# Design review: a minibinder against Aec69

The target is Aec69, from Enterobacterales.

Target sequence: MNNMLKSVISAATLSLCLLTPAHAEEQRYISIRNTDTVWVPGNICVYRFRLDNGGSGEGFGPLTLSLRLKDEQGNTLAVGEMGVEPFGDSDASRTQDASLEHECVENVSSVEIMKATEASEGYQTDLPLSVFDPQYYRPLPVSVAGGKAS

Starting binder sequence: LPRFMRGLSPEELEEARRVGREYYEKYKDDPDANEKFLEDAERLGISMDKAREYSYYMNIYRRQ

Here is the predicted structure of the unmutated complex.
Amino acid sequence: MNNMLKSVISAATLSLCLLTPAHAEEQRYISIRNTDTVWVPGNICVYRFRLDNGGSGEGFGPLTLSLRLKDEQGNTLAVGEMGVEPFGDSDASRTQDASLEHECVENVSSVEIMKATEASEGYQTDLPLSVFDPQYYRPLPVSVAGGKAS
Amino acid sequence: LPRFMRGLSPEELEEARRVGREYYEKYKDDPDANEKFLEDAERLGISMDKAREYSYYMNIYRRQ
């Protein structure tokens, strides 16, 4: 009697482990929005962003995002790289602020992420743009290259 | 942080916040705040690096 009950419990436990945990935590996530733009002397604009990993279960090492500032017609006004400090390994570190500094240009209407890399052990590794959930909020909507603004 | 602030110590960051807040309070209702800040910085001999640090926080506070 007891041996049959123990066997059933063991089989059920193995089935749950094989199906559930492996699929729940495969993809990392970053919500990104522009929060404001700040002027400083030298006619430099600081474009500020907030990144949020949405509780995706894994954090990020240092990131480098290649960004394009665009006008209303989609023309490129400026390009630059934005560094992002590590974040997202706990609820307390879920968000990170980052900024792009560039000489102020007129008519910026949106920001596009062209490429992202993550630093790991001194090496840069491509980060798929599909991890980003760009936010279509004022002041500047964000988009990813080859995708739609969210 | 912007690149021009990445080498700052905790004390330097706190100074930038404090001085930026003082200039925010001084010019918060003034549409010429950036111009007047630059005039003060020149008169007081504030370096361009420090002027950027202070104005960064002044303008953050003005947007709140």
């Amino acid at each position: 009697m007891n041996n049959m009950l123990k066997s059933v419990i063991s089989a059920a436990t193995l089935s749950l482990c094989l199906l559930t945990p492996a699929h729940a935590e495969e993809q990392r996530y970053i919500s990104i929005r522009n929060t404001d733009t700040v002027w400083v002397p030298g006619n430099i604009c600081v474009y500020r962003f907030r990144l949020d990993n949405g509780g995706s279960g894994e954090g990020f090492g240092p990131l480098t995002l290649s960004l394009r500032l665009k006008d209303e017609q989609g023309n490129t006004l400026a390009v630059g790289e934005m560094g992002v400090e590590p974040f997202g390994d706990s609820d307390a570190s879920r968000t990170q602020d980052a900024s792009l500094e560039h000489e102020c240009v007129e008519n910026v209407s949106s920001v596009e992420i062209m490429k992202a890399t993550e630093a790991s052990e001194g090496y840069q590794t491509d980060l798929p743009l599909s991890v980003f959930d760009p936010q279509y909020y004022r002041p500047l909507p964000v988009s990813v290259a080859g995708g739609k603004a969210s | 942080l912007p690149r021009f602030m990445r080498g700052l110590s905790p004390e330097e960051l706190e100074e930038a916040r404090r001085v930026g807040r003082e200039y925010y309070e001084k010019y918060k209702d003034d549409p010429d705040a950036n111009e007047k800040f630059l005039e003060d910085a020149e008169r007081l001999g504030i370096s361009m690096d420090k002027a950027r640090e202070y104005s960064y926080y002044m303008n953050i506070y003005r947007r709140q």

None of these binders was made or assayed, so every structure and binding effect described here is a prediction.

## Around the target's W39 and P41

The first mutant carried N34→L in the binder's second helix, where the asparagine rested against the target's W39. Adding it was predicted to make binding much weaker than in the reference, the best design so far and at this point the starting sequence. Leucine still met W39, but the binder's L38 lost that residue and its P2 lost the target's E101. A hydrophobic side chain here may have shifted how the helix sat.

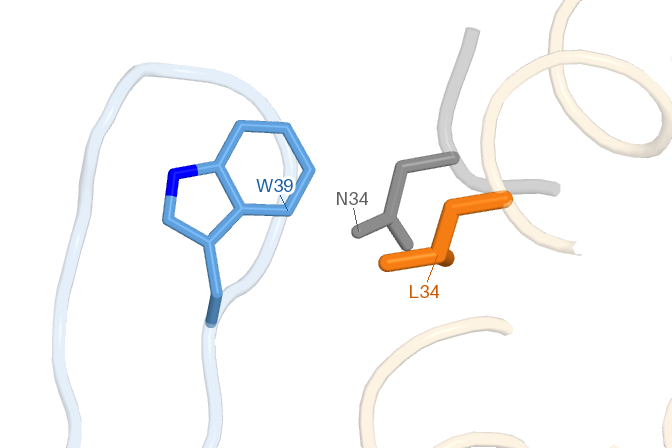
N34→L beside the target's W39, with the old side chain in gray, the new one in orange and target residues in blue. Dashes in these pictures mark polar contacts in a single prediction; the text counts only contacts that most of the models share.

R52→F, in the third helix, replaced an arginine that lay against the target's V40 and P41 and hydrogen-bonded to the P41 backbone. This variant was thought to leave the binder far less able to bind. It could not be placed reliably on the target, perhaps because a rigid ring could not follow the path of a flexible chain.

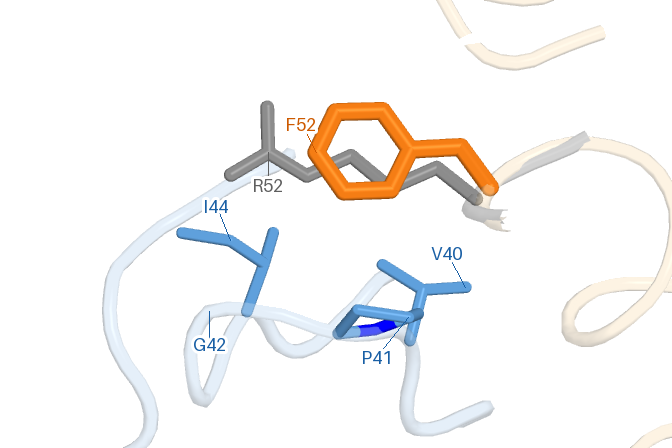
R52→F with the target's V40, P41, G42 and I44.

N34→I returned to the binder's asparagine beside W39. After this substitution, the predicted affinity was lower. Isoleucine kept the W39 contact, and the binder's F4 and I60 gained contacts, but P2, L38 and M48 lost theirs with the target's E101, W39 and P41, respectively. Like leucine, it seemed to unsettle its neighbours.

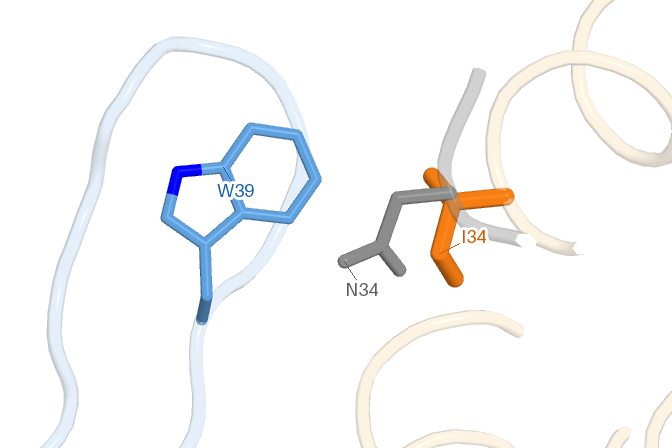
N34→I beside the target's W39.

N59→Y removed a third-helix asparagine that hydrogen-bonded to the backbone of the target's W39. With it, the modelled complex seemed much more loosely bound. No dependable binding arrangement emerged. Tyrosine was probably too long to satisfy a backbone group so close to the helix.

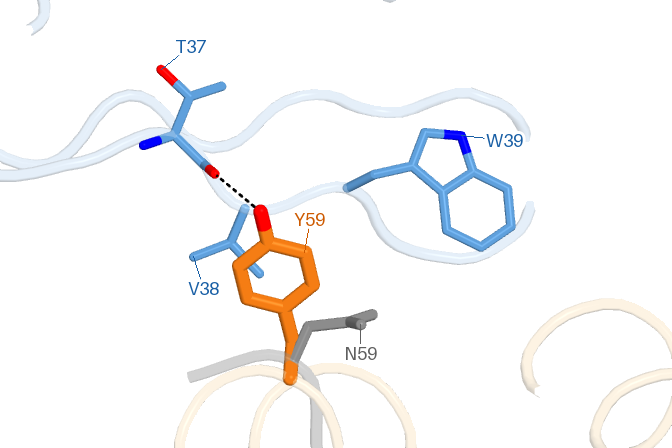
N59→Y with the target's T37, V38 and W39.

S55→I enlarged a small binder residue that touched the target's P41. Relative to the reference, the mutant was predicted to bind far worse. Its position on the target became uncertain, suggesting that the gap had no room for a bulky, branched side chain.

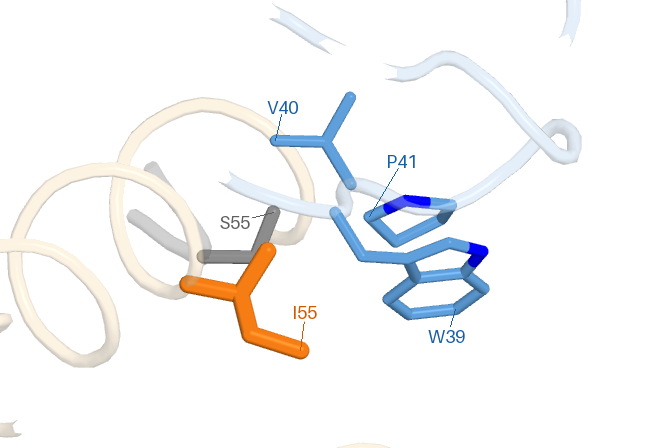
S55→I with the target's W39, V40 and P41.

N34→D put a charge on the binder's contact with W39. Adding it was expected to make binding about the same, and the reference stood. Aspartate stayed against W39, while the binder's S55 gained a hydrogen bond to the W39 backbone and a contact with V40. Set beside leucine and isoleucine, this suggested that position 34 suited a short polar side chain.

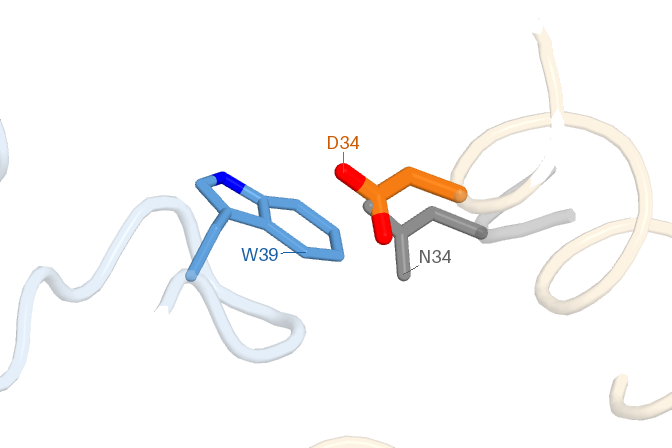
N34→D beside the target's W39.

A51→L extended a third-helix alanine that only grazed the target's P41. The variant was thought to leave the binder less able to bind. Leucine made fuller contact with P41, and the binder's S55 and I60 reached the target's V40 and V38. These gains did not explain the decline.

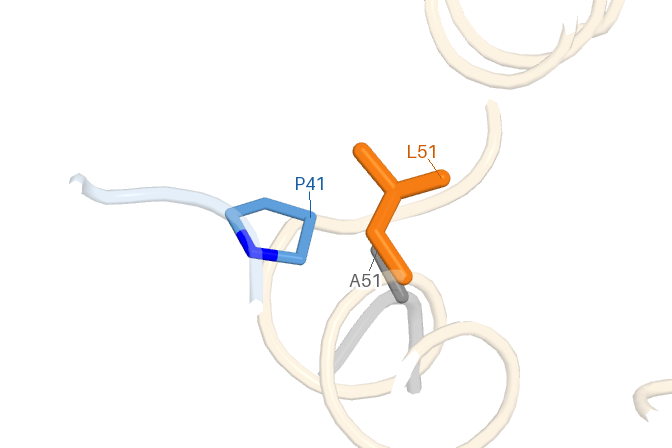
A51→L beside the target's P41.

## The binder's N-terminal loop

F4→N replaced a binder ring that lay across the target's V40, V46 and E101. After the substitution, the computed affinity was much lower. The binder had no well-defined placement, probably because a small amide could not cover the two valines as phenylalanine had.

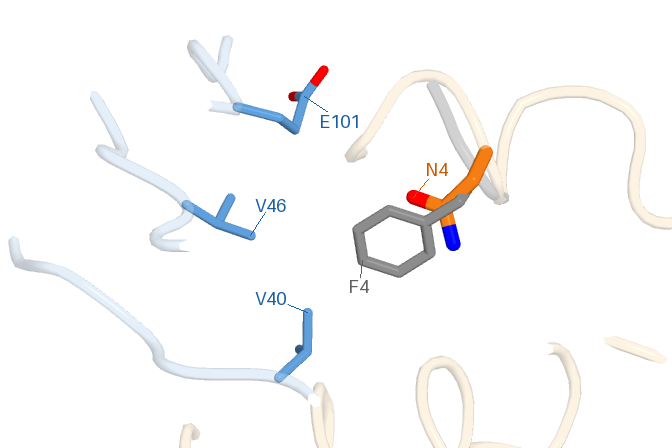
F4→N, overlaid on the reference pose, with the target's V40, V46 and E101.

P2→G removed the binder proline that sat against the target's V46 and E101. With glycine there, the predicted complex seemed far more loosely bound. Its geometry was unresolved. Glycine offered no side chain to bury and probably freed a loop that proline had stiffened.

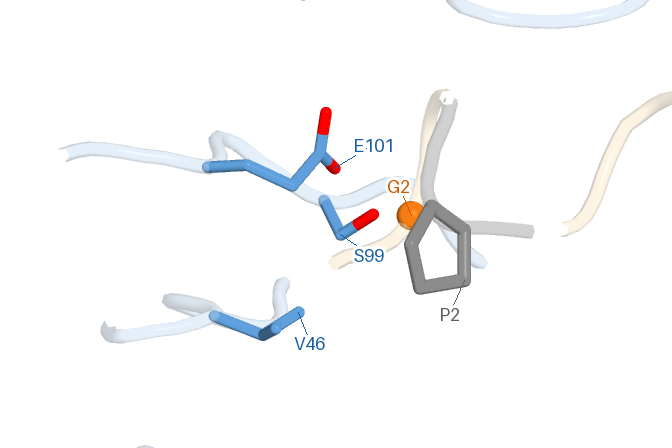
P2→G, overlaid on the reference pose, with the target's V46, S99 and E101.

## The helices along the target's V38 to P41

L38→V shortened a second-helix residue that touched the target's W39 and P41. Relative to the reference, this mutant was predicted to bind better, and it became the new reference. Valine kept both contacts and the binder's F37 now reached P41, although Y56 lost the target's V40. The smaller hydrophobic side chain may have let the helix settle closer to the proline.

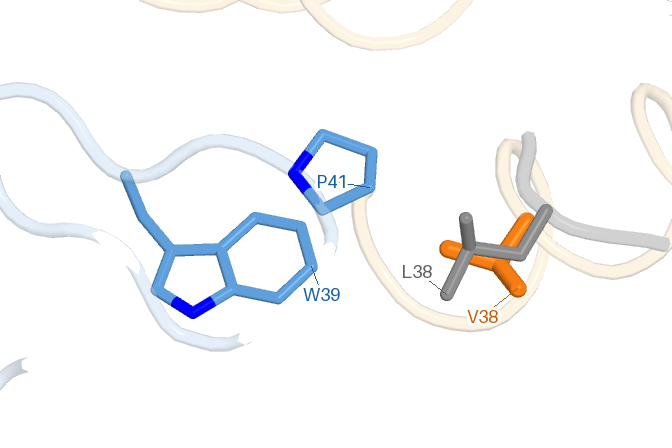
L38→V with the target's W39 and P41.

N59→S shortened the binder residue that hydrogen-bonded to the W39 backbone. Adding it was predicted to make binding much weaker. Serine kept that bond and touched the target's V38, and the binder's S55 reached V40, but the binder's V38 lost W39. The hydrogen bond alone was evidently not enough, and asparagine's particular reach may have set the spacing between the chains.

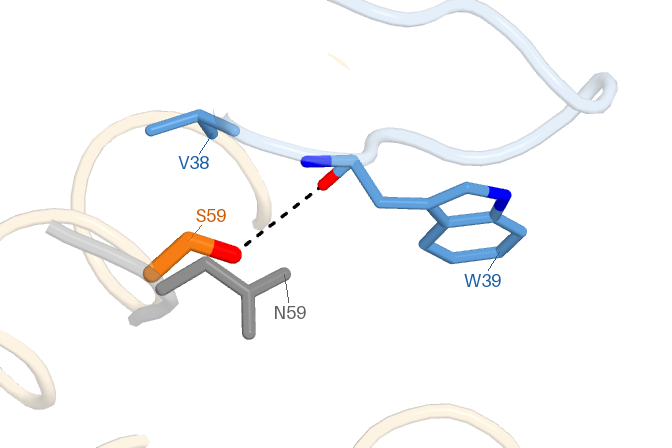
N59→S with the target's V38 and W39.

## The target's V40, V46 and nearby residues

F4→D put a carboxylate where the binder's ring had met the target's V40, V46 and E101. This variant was thought to leave the binder far less able to bind. It found no reliable seat on the target. As with asparagine, the hydrophobic cover was gone, and the negative charge may also have repelled E101.

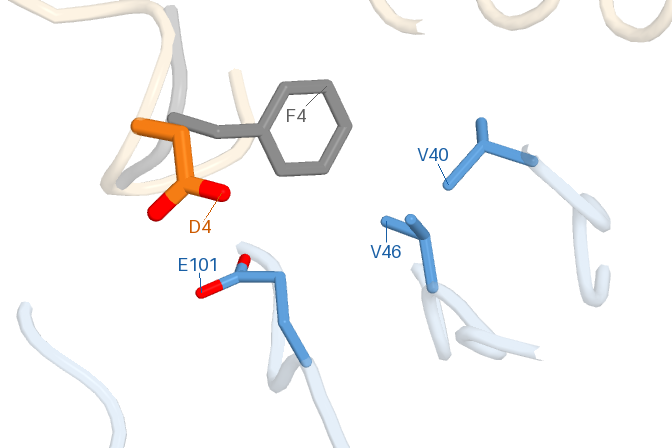
F4→D, overlaid on the reference pose, with the target's V40, V46 and E101.

S55→H introduced a ring at the binder's close contact with P41. After the substitution, the predicted affinity was much lower. The binding arrangement was again uncertain. Histidine is polar and isoleucine is not, so size was the likelier shared problem.

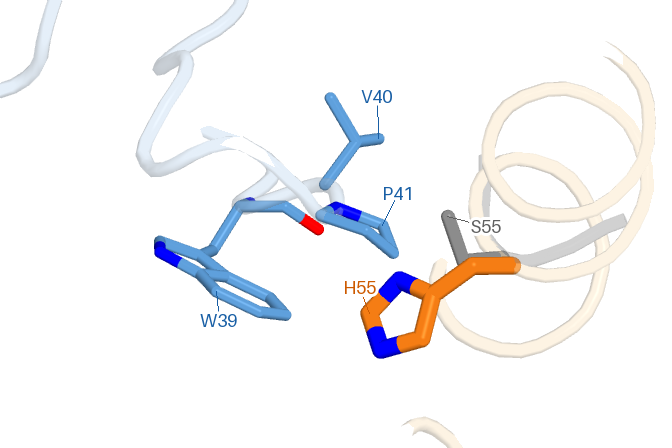
S55→H with the target's W39, V40 and P41.

R6→K changed a binder loop residue that only brushed the target's G83. With it, the modelled complex seemed about as tightly bound, and arginine was kept. Lysine formed a salt bridge with the target's E85, but such a pair at the rim probably gained little over contact with water.

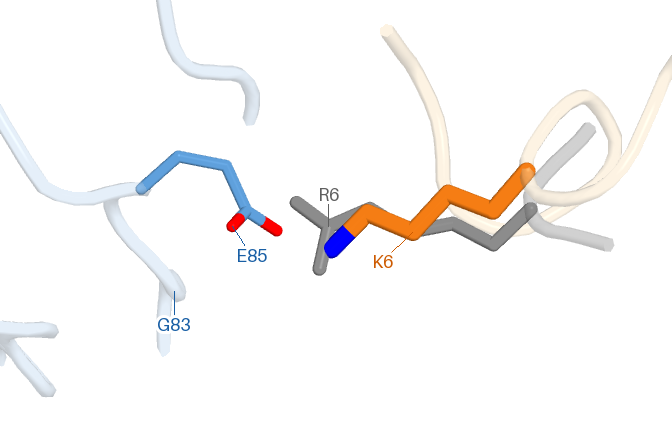
R6→K with the target's G83 and E85.

## The third helix and the target's strands

R63→N replaced an arginine near the binder's C-terminus. It had bonded to the target's T37 backbone in the starting design but held no stable contact in the current reference. Relative to that reference, the mutant was predicted to bind better, and it was carried forward together with L38→V. Asparagine lay against the target's D36 and hydrogen-bonded to both D36 and the T37 backbone. The short amide probably matched the distance to the strand better than a long, mobile arginine.

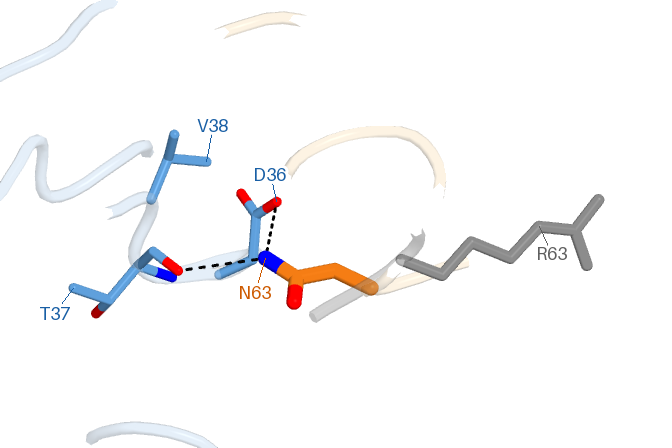
R63→N with the target's D36, T37 and V38.

N59→Y was tried again on this new reference, where N59 touched the target's V38 and bonded to the W39 backbone. Adding it was expected to make binding much weaker. Tyrosine touched the target's V38 and D36 and hydrogen-bonded to D36, and the binder's A51 met P41. However, the W39 bond disappeared, as did N63's bond to D36, and the binder's Y56 and I60 lost the target's V46 and R48, respectively. The ring seemed to win its contacts by displacing its neighbours.

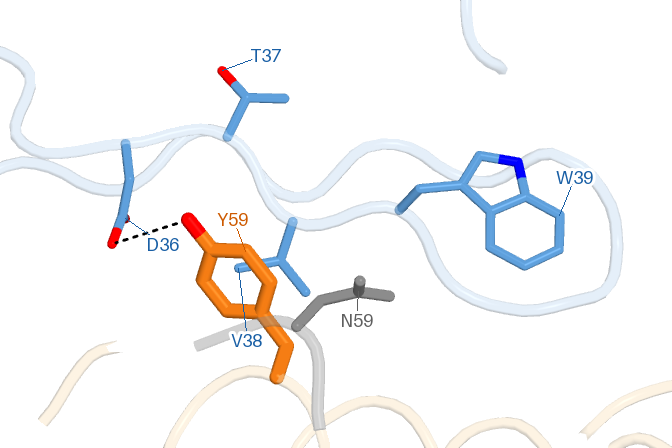
N59→Y with the target's D36, T37, V38 and W39.

R52→M removed the binder arginine that touched V40 and P41 and bonded to the P41 backbone. The variant was thought to leave the binder roughly as able to bind, and it was not adopted. Methionine retained only the V40 contact. Since phenylalanine had fared so poorly, a slender, flexible chain appeared to matter more here than the charge or hydrogen bond.

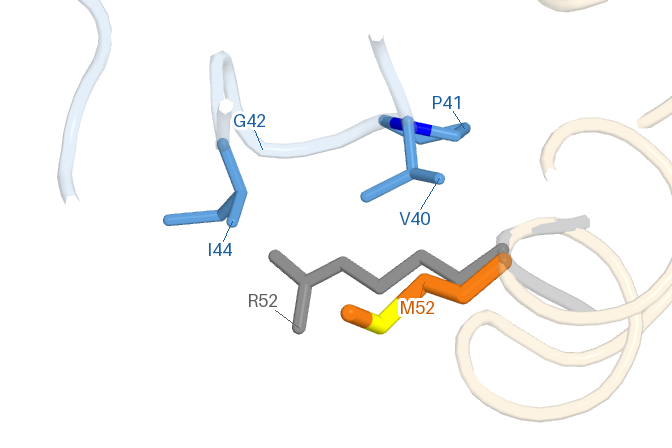
R52→M with the target's V40, P41, G42 and I44.

S55→L placed another larger residue at the binder's contact with P41. After it, the computed affinity was much lower. Leucine touched W39 and P41, and the binder's R3 and Y56 gained contacts, but its F37 lost P41, its V38 lost W39 and its P2 lost E101. The extra bulk probably wedged the second helix away, consistent with the other enlargements at this position.

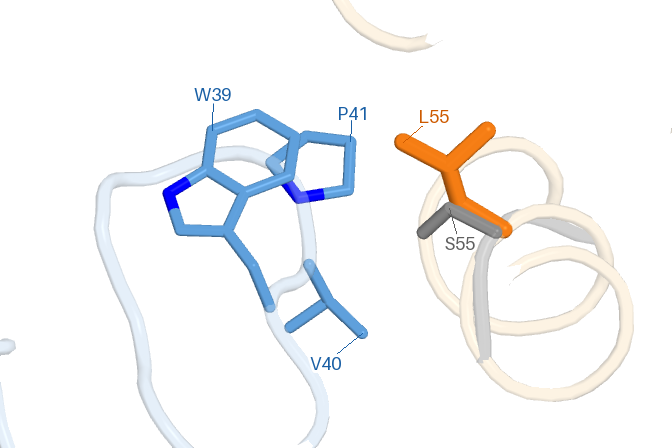
S55→L with the target's W39, V40 and P41.

Y56→Q replaced a binder tyrosine that lay against the target's V38, V46 and R48 and hydrogen-bonded to R48. With glutamine, the predicted complex seemed far more loosely bound. No trustworthy placement was found. Glutamine can form hydrogen bonds, but it probably could not replace the ring's broad nonpolar surface.

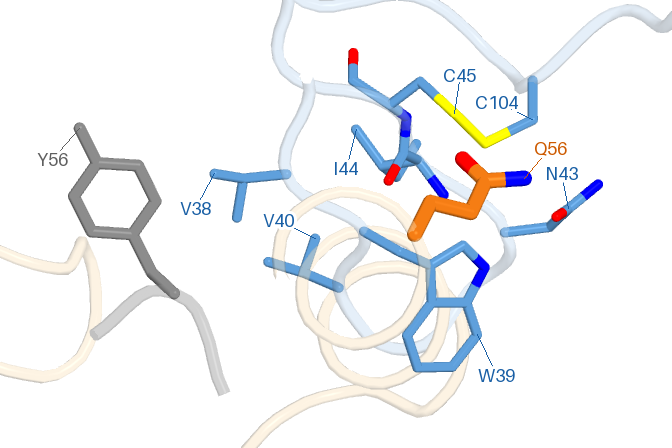
Y56→Q, overlaid on the reference pose, with target residues including V38, W39, V40 and I44.

## What Aec69 wants from a binder

The best design combined L38→V and R63→N. It was predicted to bind far better than the starting binder, with a confidently modelled interface.

Final binder sequence: LPRFMRGLSPEELEEARRVGREYYEKYKDDPDANEKFVEDAERLGISMDKAREYSYYMNIYRNQ

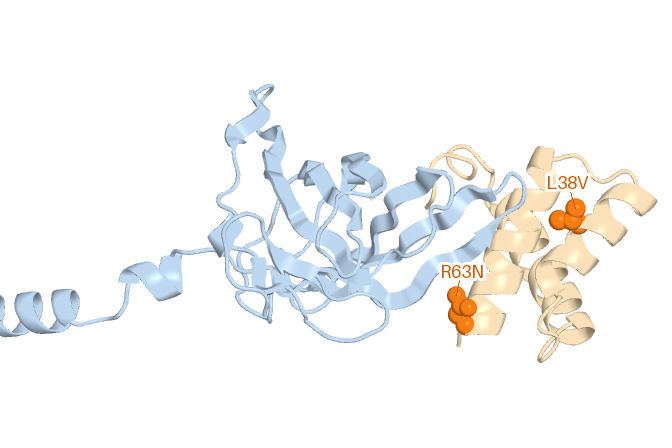
The final complex, with the target in pale blue, the binder in pale orange and the substituted side chains, L38→V and R63→N, as orange spheres.

The predictions favored rings over the target's hydrophobic patch: the binder's F4 on V40 and V46, P2 on V46 and E101, and Y56 spanning V38, V46 and R48. They also favored asparagines at binder positions 59 and 63, bonding to the exposed backbone of W39 and T37, with N63 engaging D36 as well.

Around the target's W39 and P41, the predictions favored a close fit with modest side chains: asparagine or aspartate at binder position 34, valine at 38, alanine at 51 and serine at 55. Position 52 suited a flexible chain such as arginine or methionine.

The predictions argued against added bulk at 51, 55 or 59, serine at 59, an aromatic ring at 52, branched hydrophobic residues at 34, and replacing the rings at 2, 4 or 56 with glycine or polar side chains. A new contact was not enough to improve predicted binding, especially when neighbouring residues lost theirs.